Designing a minibinder against a Lachnospiraceae virulence protein

The target is a virulence protein from Lachnospiraceae.

Target sequence: MEVRVQNGDVWLTKKAISQLFDVDRSVVTKHLSNIFKEGELDENSTCANFAQVADNGKTYKYKFYSLAAIIAVGYRIDSERAYKWLIEGDVSVKGESPH

Starting binder sequence: SEILRLKILIRPLQKLAALLEGLVVDYKASAANGRIPEGFSLEQLQTLIVQFKRTIREFRARVAILERERRAATGEPQ

Predicted starting complex, target first:
């Protein structure tokens, strides 16, 4: 998981956020879209593009999200899991054996 | 519920704090060899770690308060 420390903050890509919360990237994309559409966070202050060198030797800018956005996504993931649980019935919080 | 939301954030925050602590170790090793990492200072990194640990403590304290209030409302013993 790639993490960048910049300007006194922690920055992650959508891929890294999905790895952090163990959810699909599409879930992260949906929550970020809703967070910004609803005005919970200002996109200009919680997103930044950082340059990285790709495998082909060219430098590309990738979008990163600050800690505030990361926490906001995490807060919404809980709500989605609760909704799934209510709609699909109890899949069981303990129902699946680790073995 | 707010209890569950706070609990689900604690583990990710702990993982991020651990990654930052690893970066402190790497920073100090690089600095000892005359290679100062770009983009942040050791002070900024240590401040972030303190902030993450404070946030985790605050979330745990809030969970404890909410769990106590829930038990009082349901009549469950401690």
């Amino acid at each position: 998981m790639e993490v960048r420390v910049q300007n006194g903050d922690v920055w992650l890509t959508k891929k890294a956020i999905s790895q952090l919360f163990d959810v699909d990237r599409s879930v992260v994309t949906k929550h970020l879209s809703n967070i910004f559409k609803e005005g919970e966070l200002d996109e200009n202050s919680t997103c930044a593009n950082f340059a990285q060198v790709a495998d082909n030797g060219k430098t590309y800018k990738y979008k990163f999200y600050s800690l505030a956005a990361i926490i906001a996504v995490g807060y919404r993931i809980d709500s989605e899991r609760a909704y799934k649980w209510l709609i699909e019935g109890d899949v069981s919080v303990k129902g699946e054996s680790p073995h | 519920s707010e209890i569950l939301r706070l609990k689900i954030l604690i583990r990710p925050l702990q993982k991020l704090a651990a990654l930052l602590e690893g970066l402190v170790v790497d920073y100090k090793a690089s600095a000892a060899n005359g290679r100062i990492p770009e983009g942040f200072s050791l002070e900024q990194l240590q401040t972030l770690i303190v902030q993450f640990k404070r946030t985790i403590r605050e979330f745990r304290a809030r969970v404890a308060i909410l769990e106590r209030e829930r038990r009082a409302a349901t009549g469950e013993p401690q």

Every structure and every change in binding described here is a computer prediction, not a measurement.

Q: What does L13H, in the binder's first helix, do to the starting design?

A: It ranks far better and becomes the working design. L13 has no steady contact with the target, whereas histidine rests against the target's I71, and binder I8 gains a contact with target S79. The flat, partly polar ring may fit this helical surface better than leucine does.

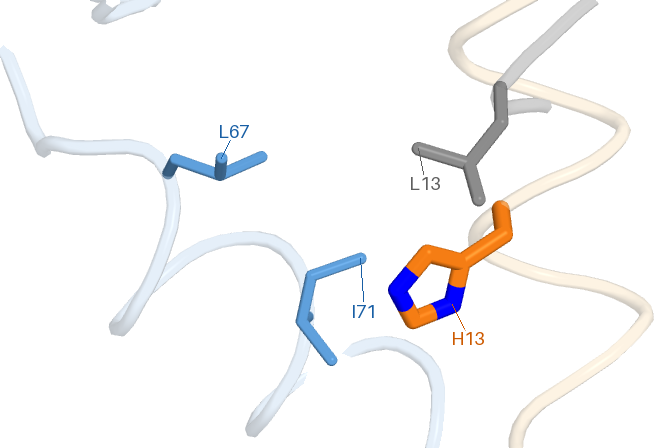
L13H beside target L67 and I71, with the old side chain in gray, the new one in orange and target residues in blue. Only one of the repeated predictions is pictured each time, with dashes for its possible hydrogen bonds; the text goes by what most predictions agree on, which may be fewer bonds.

Q: How do L9M and L23G, both in the first helix, fare together?

A: The modelled interface deteriorates sharply, and neither is kept. Methionine meets target Y75 as L9 does, but glycine gives up L23's contact with target V3. That loss and glycine's tendency to loosen helices are plausible causes, though this step does not separate the mutations.

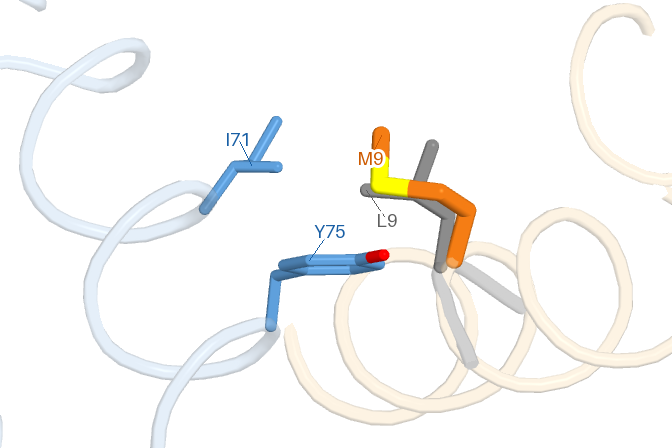
L9M with target I71 and Y75.

Q: What about the neighbouring pair K15V and L16M?

A: Predicted affinity is about the same, so the working design stands. Valine lies against target L20 and F21, as lysine does, suggesting that these contacts need no charge. At binder position 16, methionine trades target L20, I70 and I71 for V10 and L67, one hydrophobic patch for another.

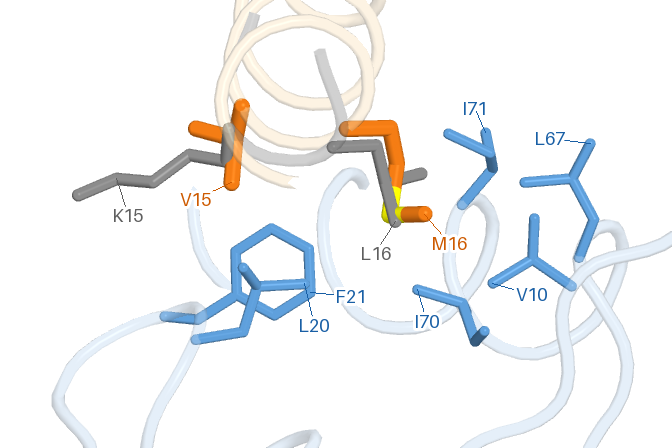
L16M and K15V among target V10, L20, F21, L67, I70 and I71.

Q: What happens when L16V is paired with F40L, in the binder's loop?

A: The design ranks better, and both mutations carry forward. V16 touches target L67 in place of L20, I70 and I71, while L40 keeps phenylalanine's contact with target V5. Binder L19 loses target V3. The smaller hydrophobic side chains may seat more comfortably, but the contacts give no clear explanation, and neither mutation can take the credit alone.

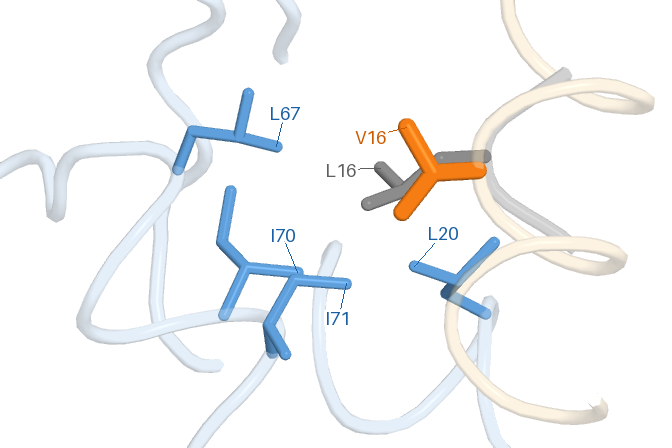
L16V with target L20, L67, I70 and I71.

Q: Does R11H, in the first helix, make a difference?

A: The ranking hardly moves, and R11 stays. Arginine forms a salt bridge with target D78 but also sits near the positive charge of target R81. Histidine instead touches D78 and hydrogen bonds to it. Giving up both the salt bridge and the repulsion may come out roughly even.

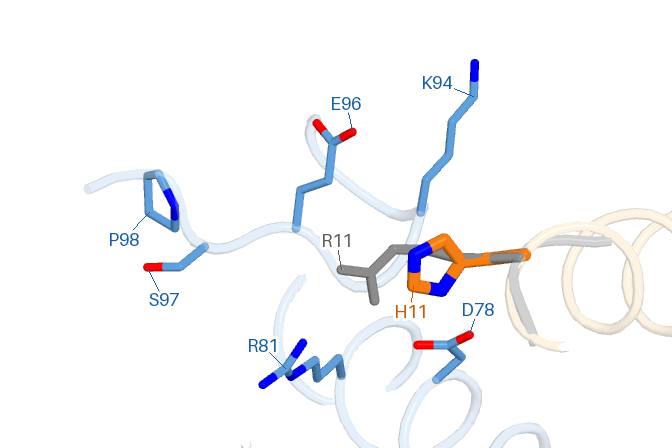
R11H with target residues including D78 and R81.

Q: How does the first helix respond to I8Q?

A: Predicted affinity is lower, so I8 remains. Glutamine keeps isoleucine's contacts with target Y75, D78 and S79, and even adds a hydrogen bond to S79. That bond perhaps fails to repay the cost of pinning down a flexible side chain and stripping water from its amide.

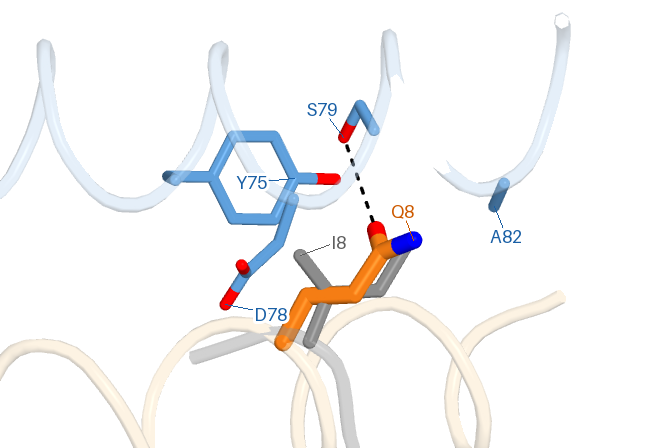
I8Q beside target Y75, D78, S79 and A82.

Q: What does R5V do, near the start of the same helix?

A: The modelled interface is essentially unchanged, and the mutation is not adopted. Arginine and valine both lean on target Y75. The aromatic ring seems to need only some hydrocarbon surface here, which either can supply.

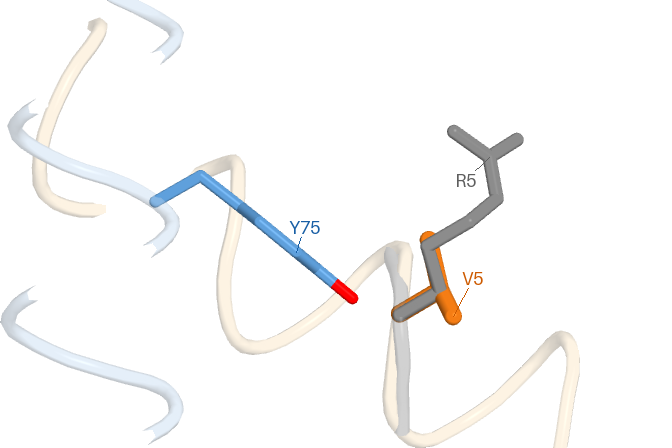
R5V next to target Y75.

Q: And L45M, in the binder's second helix?

A: The modelled interface improves, and M45 joins the working design. Both side chains touch target V5, in a strand, so the differences lie nearby. Binder S41 gains a backbone hydrogen bond with V5, binder L40 reaches target R4 and binder Q44 meets target Q6, while binder L48 leaves target G8. Flexible, unbranched methionine may let the loop settle along the strand.

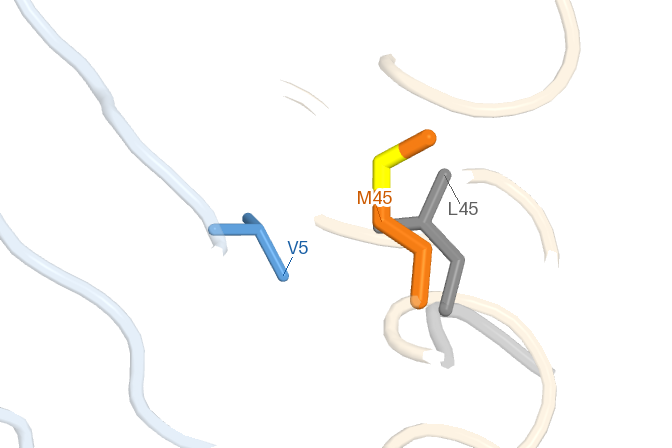
L45M against target V5.

Q: What comes of introducing arginines with V16R and S41R?

A: This variant ranks far worse and is dropped. In the working design, V16 touches target L67 and S41 bonds to the backbone of target V5. The variant cannot be placed reliably on the target, so its contacts are unknown. A long, charged side chain at hydrophobic position 16 is a likely problem, but either mutation could contribute.

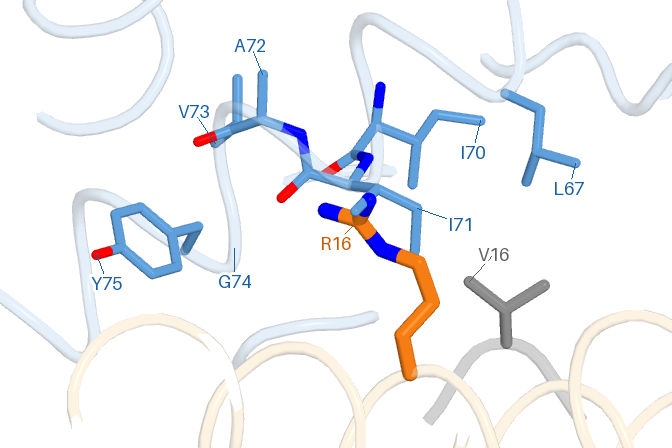
V16R laid onto the earlier design's pose, with target residues including L67, I70 and I71.

Q: What if L40V shortens a side chain in the loop?

A: Predicted affinity holds about level, and L40 stays. Leucine touches target M1, R4 and V5, while valine reaches only V5. The extra reach to M1 and R4 appears to add little.

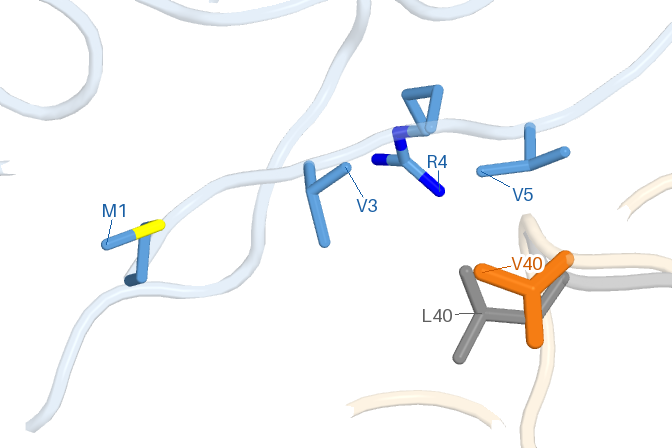
L40V with target M1, V3, R4 and V5.

Q: How does an aromatic ring fare in the first helix, with I8Y?

A: It ranks about the same and is not carried forward. Tyrosine keeps the contacts with target Y75, D78 and S79 and extends to A82, while binder P12 picks up target I71. There seems to be room for a large side chain here, but no clear reward for filling it.

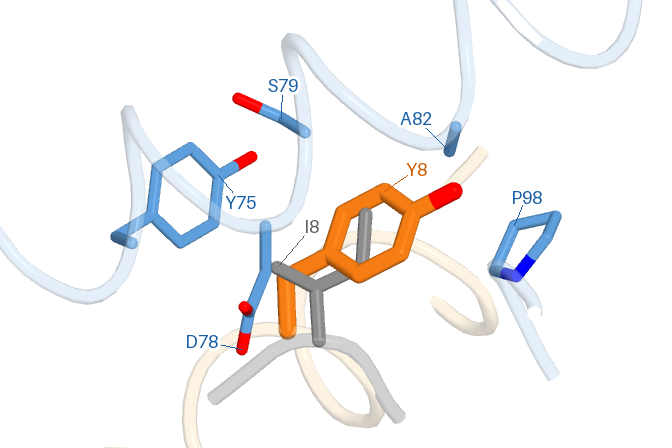
I8Y with target Y75, D78, S79, A82 and P98.

Q: What is the effect of S41I in the loop?

A: The design ranks worse, so serine is retained. Isoleucine only grazes target V5, and the backbone hydrogen bonds to V5 from binder positions 39 and 41 disappear. Binder L40 also loses target R4 and V5, although binder L48 regains target G8. A bulky, branched side chain probably disturbs the loop shape that lets the backbones pair.

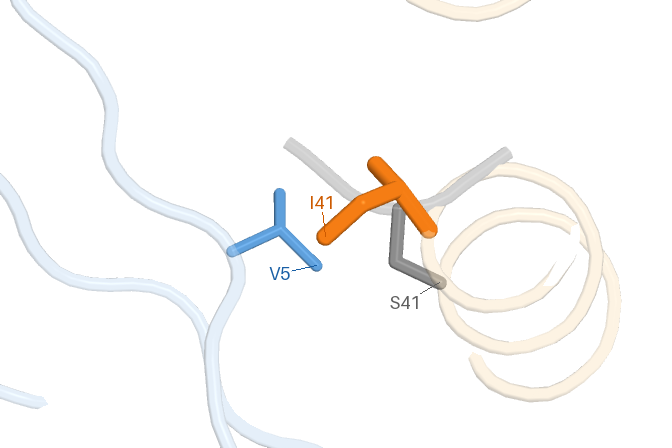
S41I near target V5.

Q: What happens when R11E and E38R reverse charges in the first helix and the loop?

A: There is little change in predicted affinity, and neither is kept. E11 replaces the salt bridge to target D78 with a like-charge approach, but also ends the repulsion from target R81. Binder E38 only brushes target M1, and R38 has no stable partner. As with R11H, the salt bridge looks dispensable.

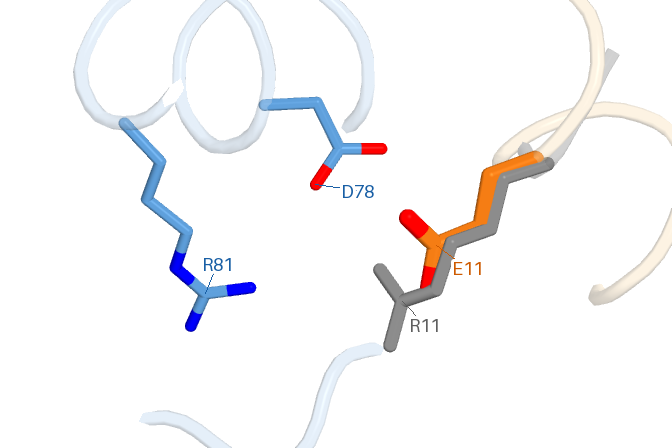
R11E with target D78 and R81.

Q: How does V16Y compare with the working design?

A: Predicted affinity is far lower, and V16 remains. Valine sits against target L67, whereas the tyrosine variant has no dependable predicted placement. Since designs with leucine, methionine or valine here all reach the target's hydrophobic surface, tyrosine may be too bulky and rigid, or its hydroxyl too polar.

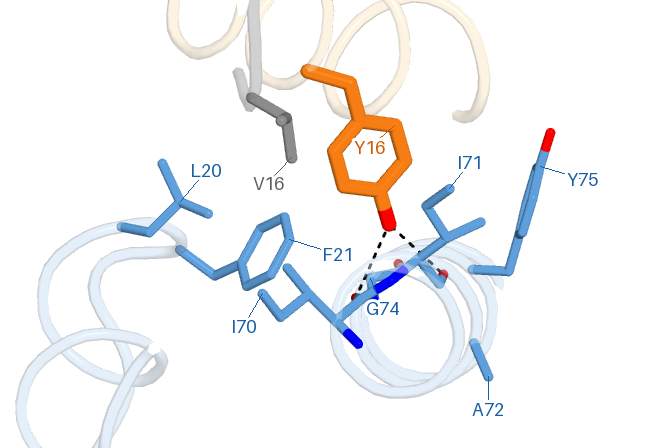
V16Y laid onto the earlier design's pose, with target residues including L20, F21, I70 and I71.

Q: What does M45P do in the second helix?

A: The modelled interface deteriorates, so methionine stays. Proline still touches target V5, but binder G39 loses its backbone hydrogen bond to that residue, and binder L40 comes away from target R4 and V5. Binder L19 regains target V3. Proline's constrained backbone may distort the helix and shift the adjoining loop.

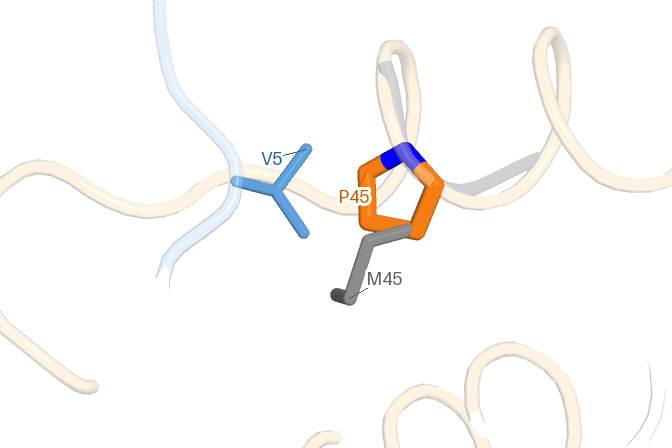
M45P beside target V5.

Q: What about H13N and F52D, one in each helix?

A: The pair ranks about level with the working design, which is kept. Asparagine only skims target I71, where histidine rests, and aspartate gives up F52's contact with target L67. The contacts do not explain why this costs so little. Position 13 may value polarity as much as a ring, though asparagine is not tried alone.

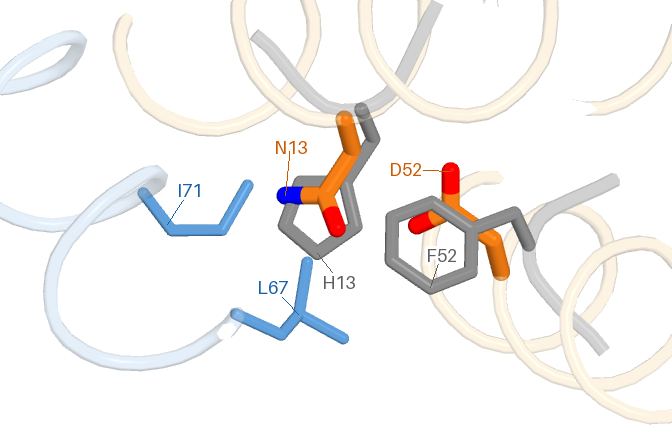
H13N and F52D with target L67 and I71.

Q: Does adding a charge to the second helix with Q44E matter?

A: The modelled interface is much the same, and Q44 stays. Both residues touch target Q6 and hydrogen bond to the backbone of target N7 and G8, in a loop. Their similar shapes and shared ability to accept hydrogen bonds probably make them interchangeable here.

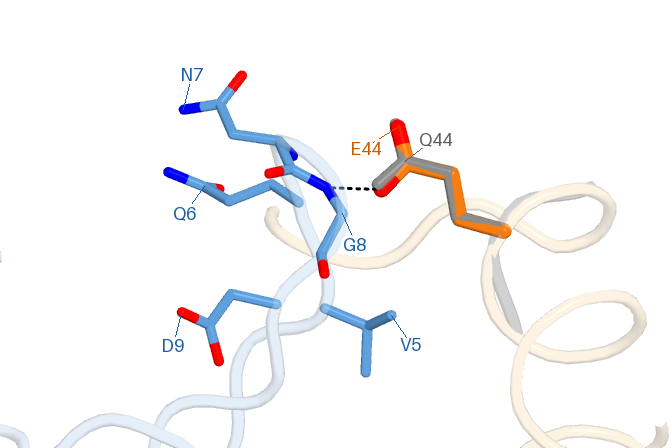
Q44E with target V5, Q6, N7, G8 and D9.

Q: How does I8T fare in the first helix?

A: The ranking is roughly unchanged, and isoleucine remains. Threonine holds on to target Y75 and D78 but loses S79. Polarity alone therefore seems not to explain the I8Q result. Threonine, compact and branched like isoleucine, may be easier to hold in place than glutamine.

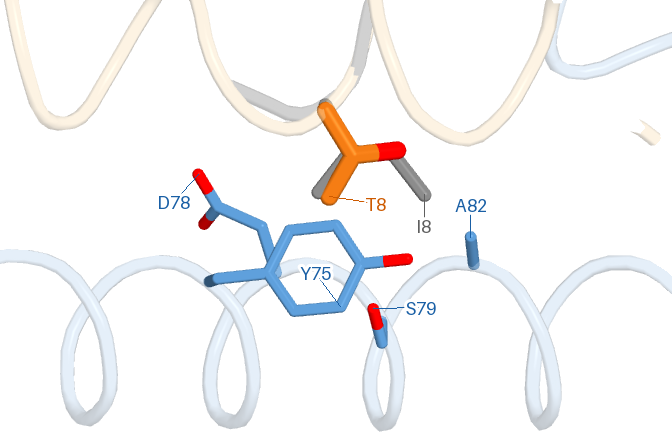
I8T beside target Y75, D78, S79 and A82.

Q: What do L48G and F52Y do together in the second helix?

A: Predicted affinity stays about where it is, and neither is adopted. L48 makes only glancing contact with target V5, G8, D9 and V10, and glycine has no lasting contact. Y52 keeps phenylalanine's contact with target L67 and adds V10. Both mutations may be minor, or a loss may offset a gain.

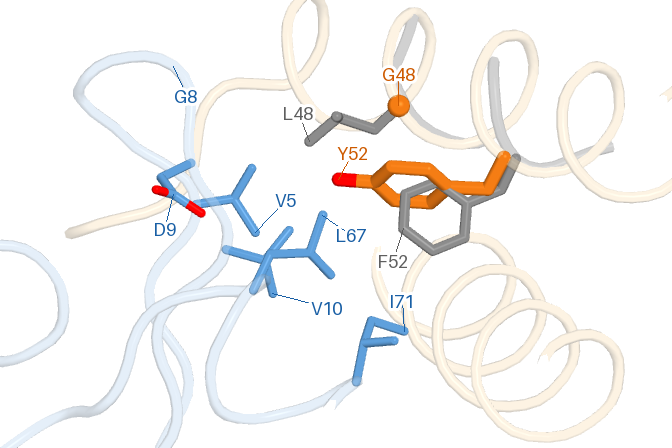
F52Y and L48G with target V5, G8, D9, V10, L67 and I71.

The best design overall carries L13H, L16V, F40L and L45M. It ranks far better than the start, and its interface is predicted with confidence.

Final binder sequence: SEILRLKILIRPHQKVAALLEGLVVDYKASAANGRIPEGLSLEQMQTLIVQFKRTIREFRARVAILERERRAATGEPQ

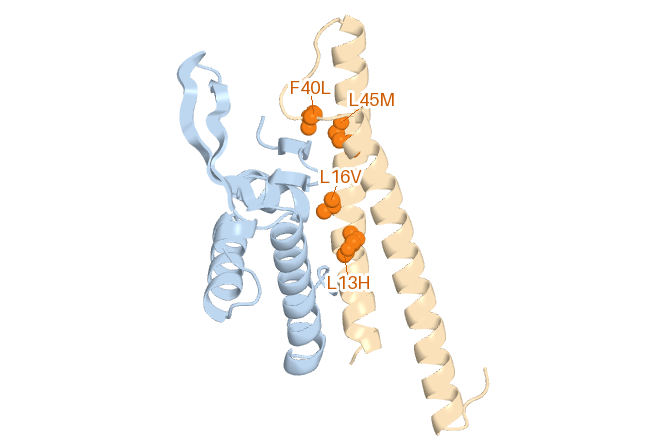
The whole final complex, with the target in pale blue, the binder in pale orange and side chains that differ from the start as orange spheres.

The predictions favor a binder that covers the target's hydrophobic helical surface and pairs with its strand at V5. In the binder's first helix, they favor histidine over leucine at position 13, against target I71, and a modest aliphatic side chain such as valine at 16, against target L67. Binder L9, P12, L19, L20 and L23 extend this nonpolar face. Along the strand, they favor a loop in which binder G39 and S41 make backbone hydrogen bonds to target V5, supported by leucine or valine at 40 and methionine at 45.

Binder positions 5, 11 and 44 tolerate the replacements tried, as do 15, 38, 48 and 52 within paired mutations, and position 8 accepts isoleucine, threonine or tyrosine. The predictions argue against glutamine at 8, tyrosine at 16, and mutations that loosen the loop's backbone pairing, such as S41I and M45P. They also strongly disfavor V16R with S41R and L9M with L23G, which suggests keeping charge out of the hydrophobic face and leaving its helix well packed.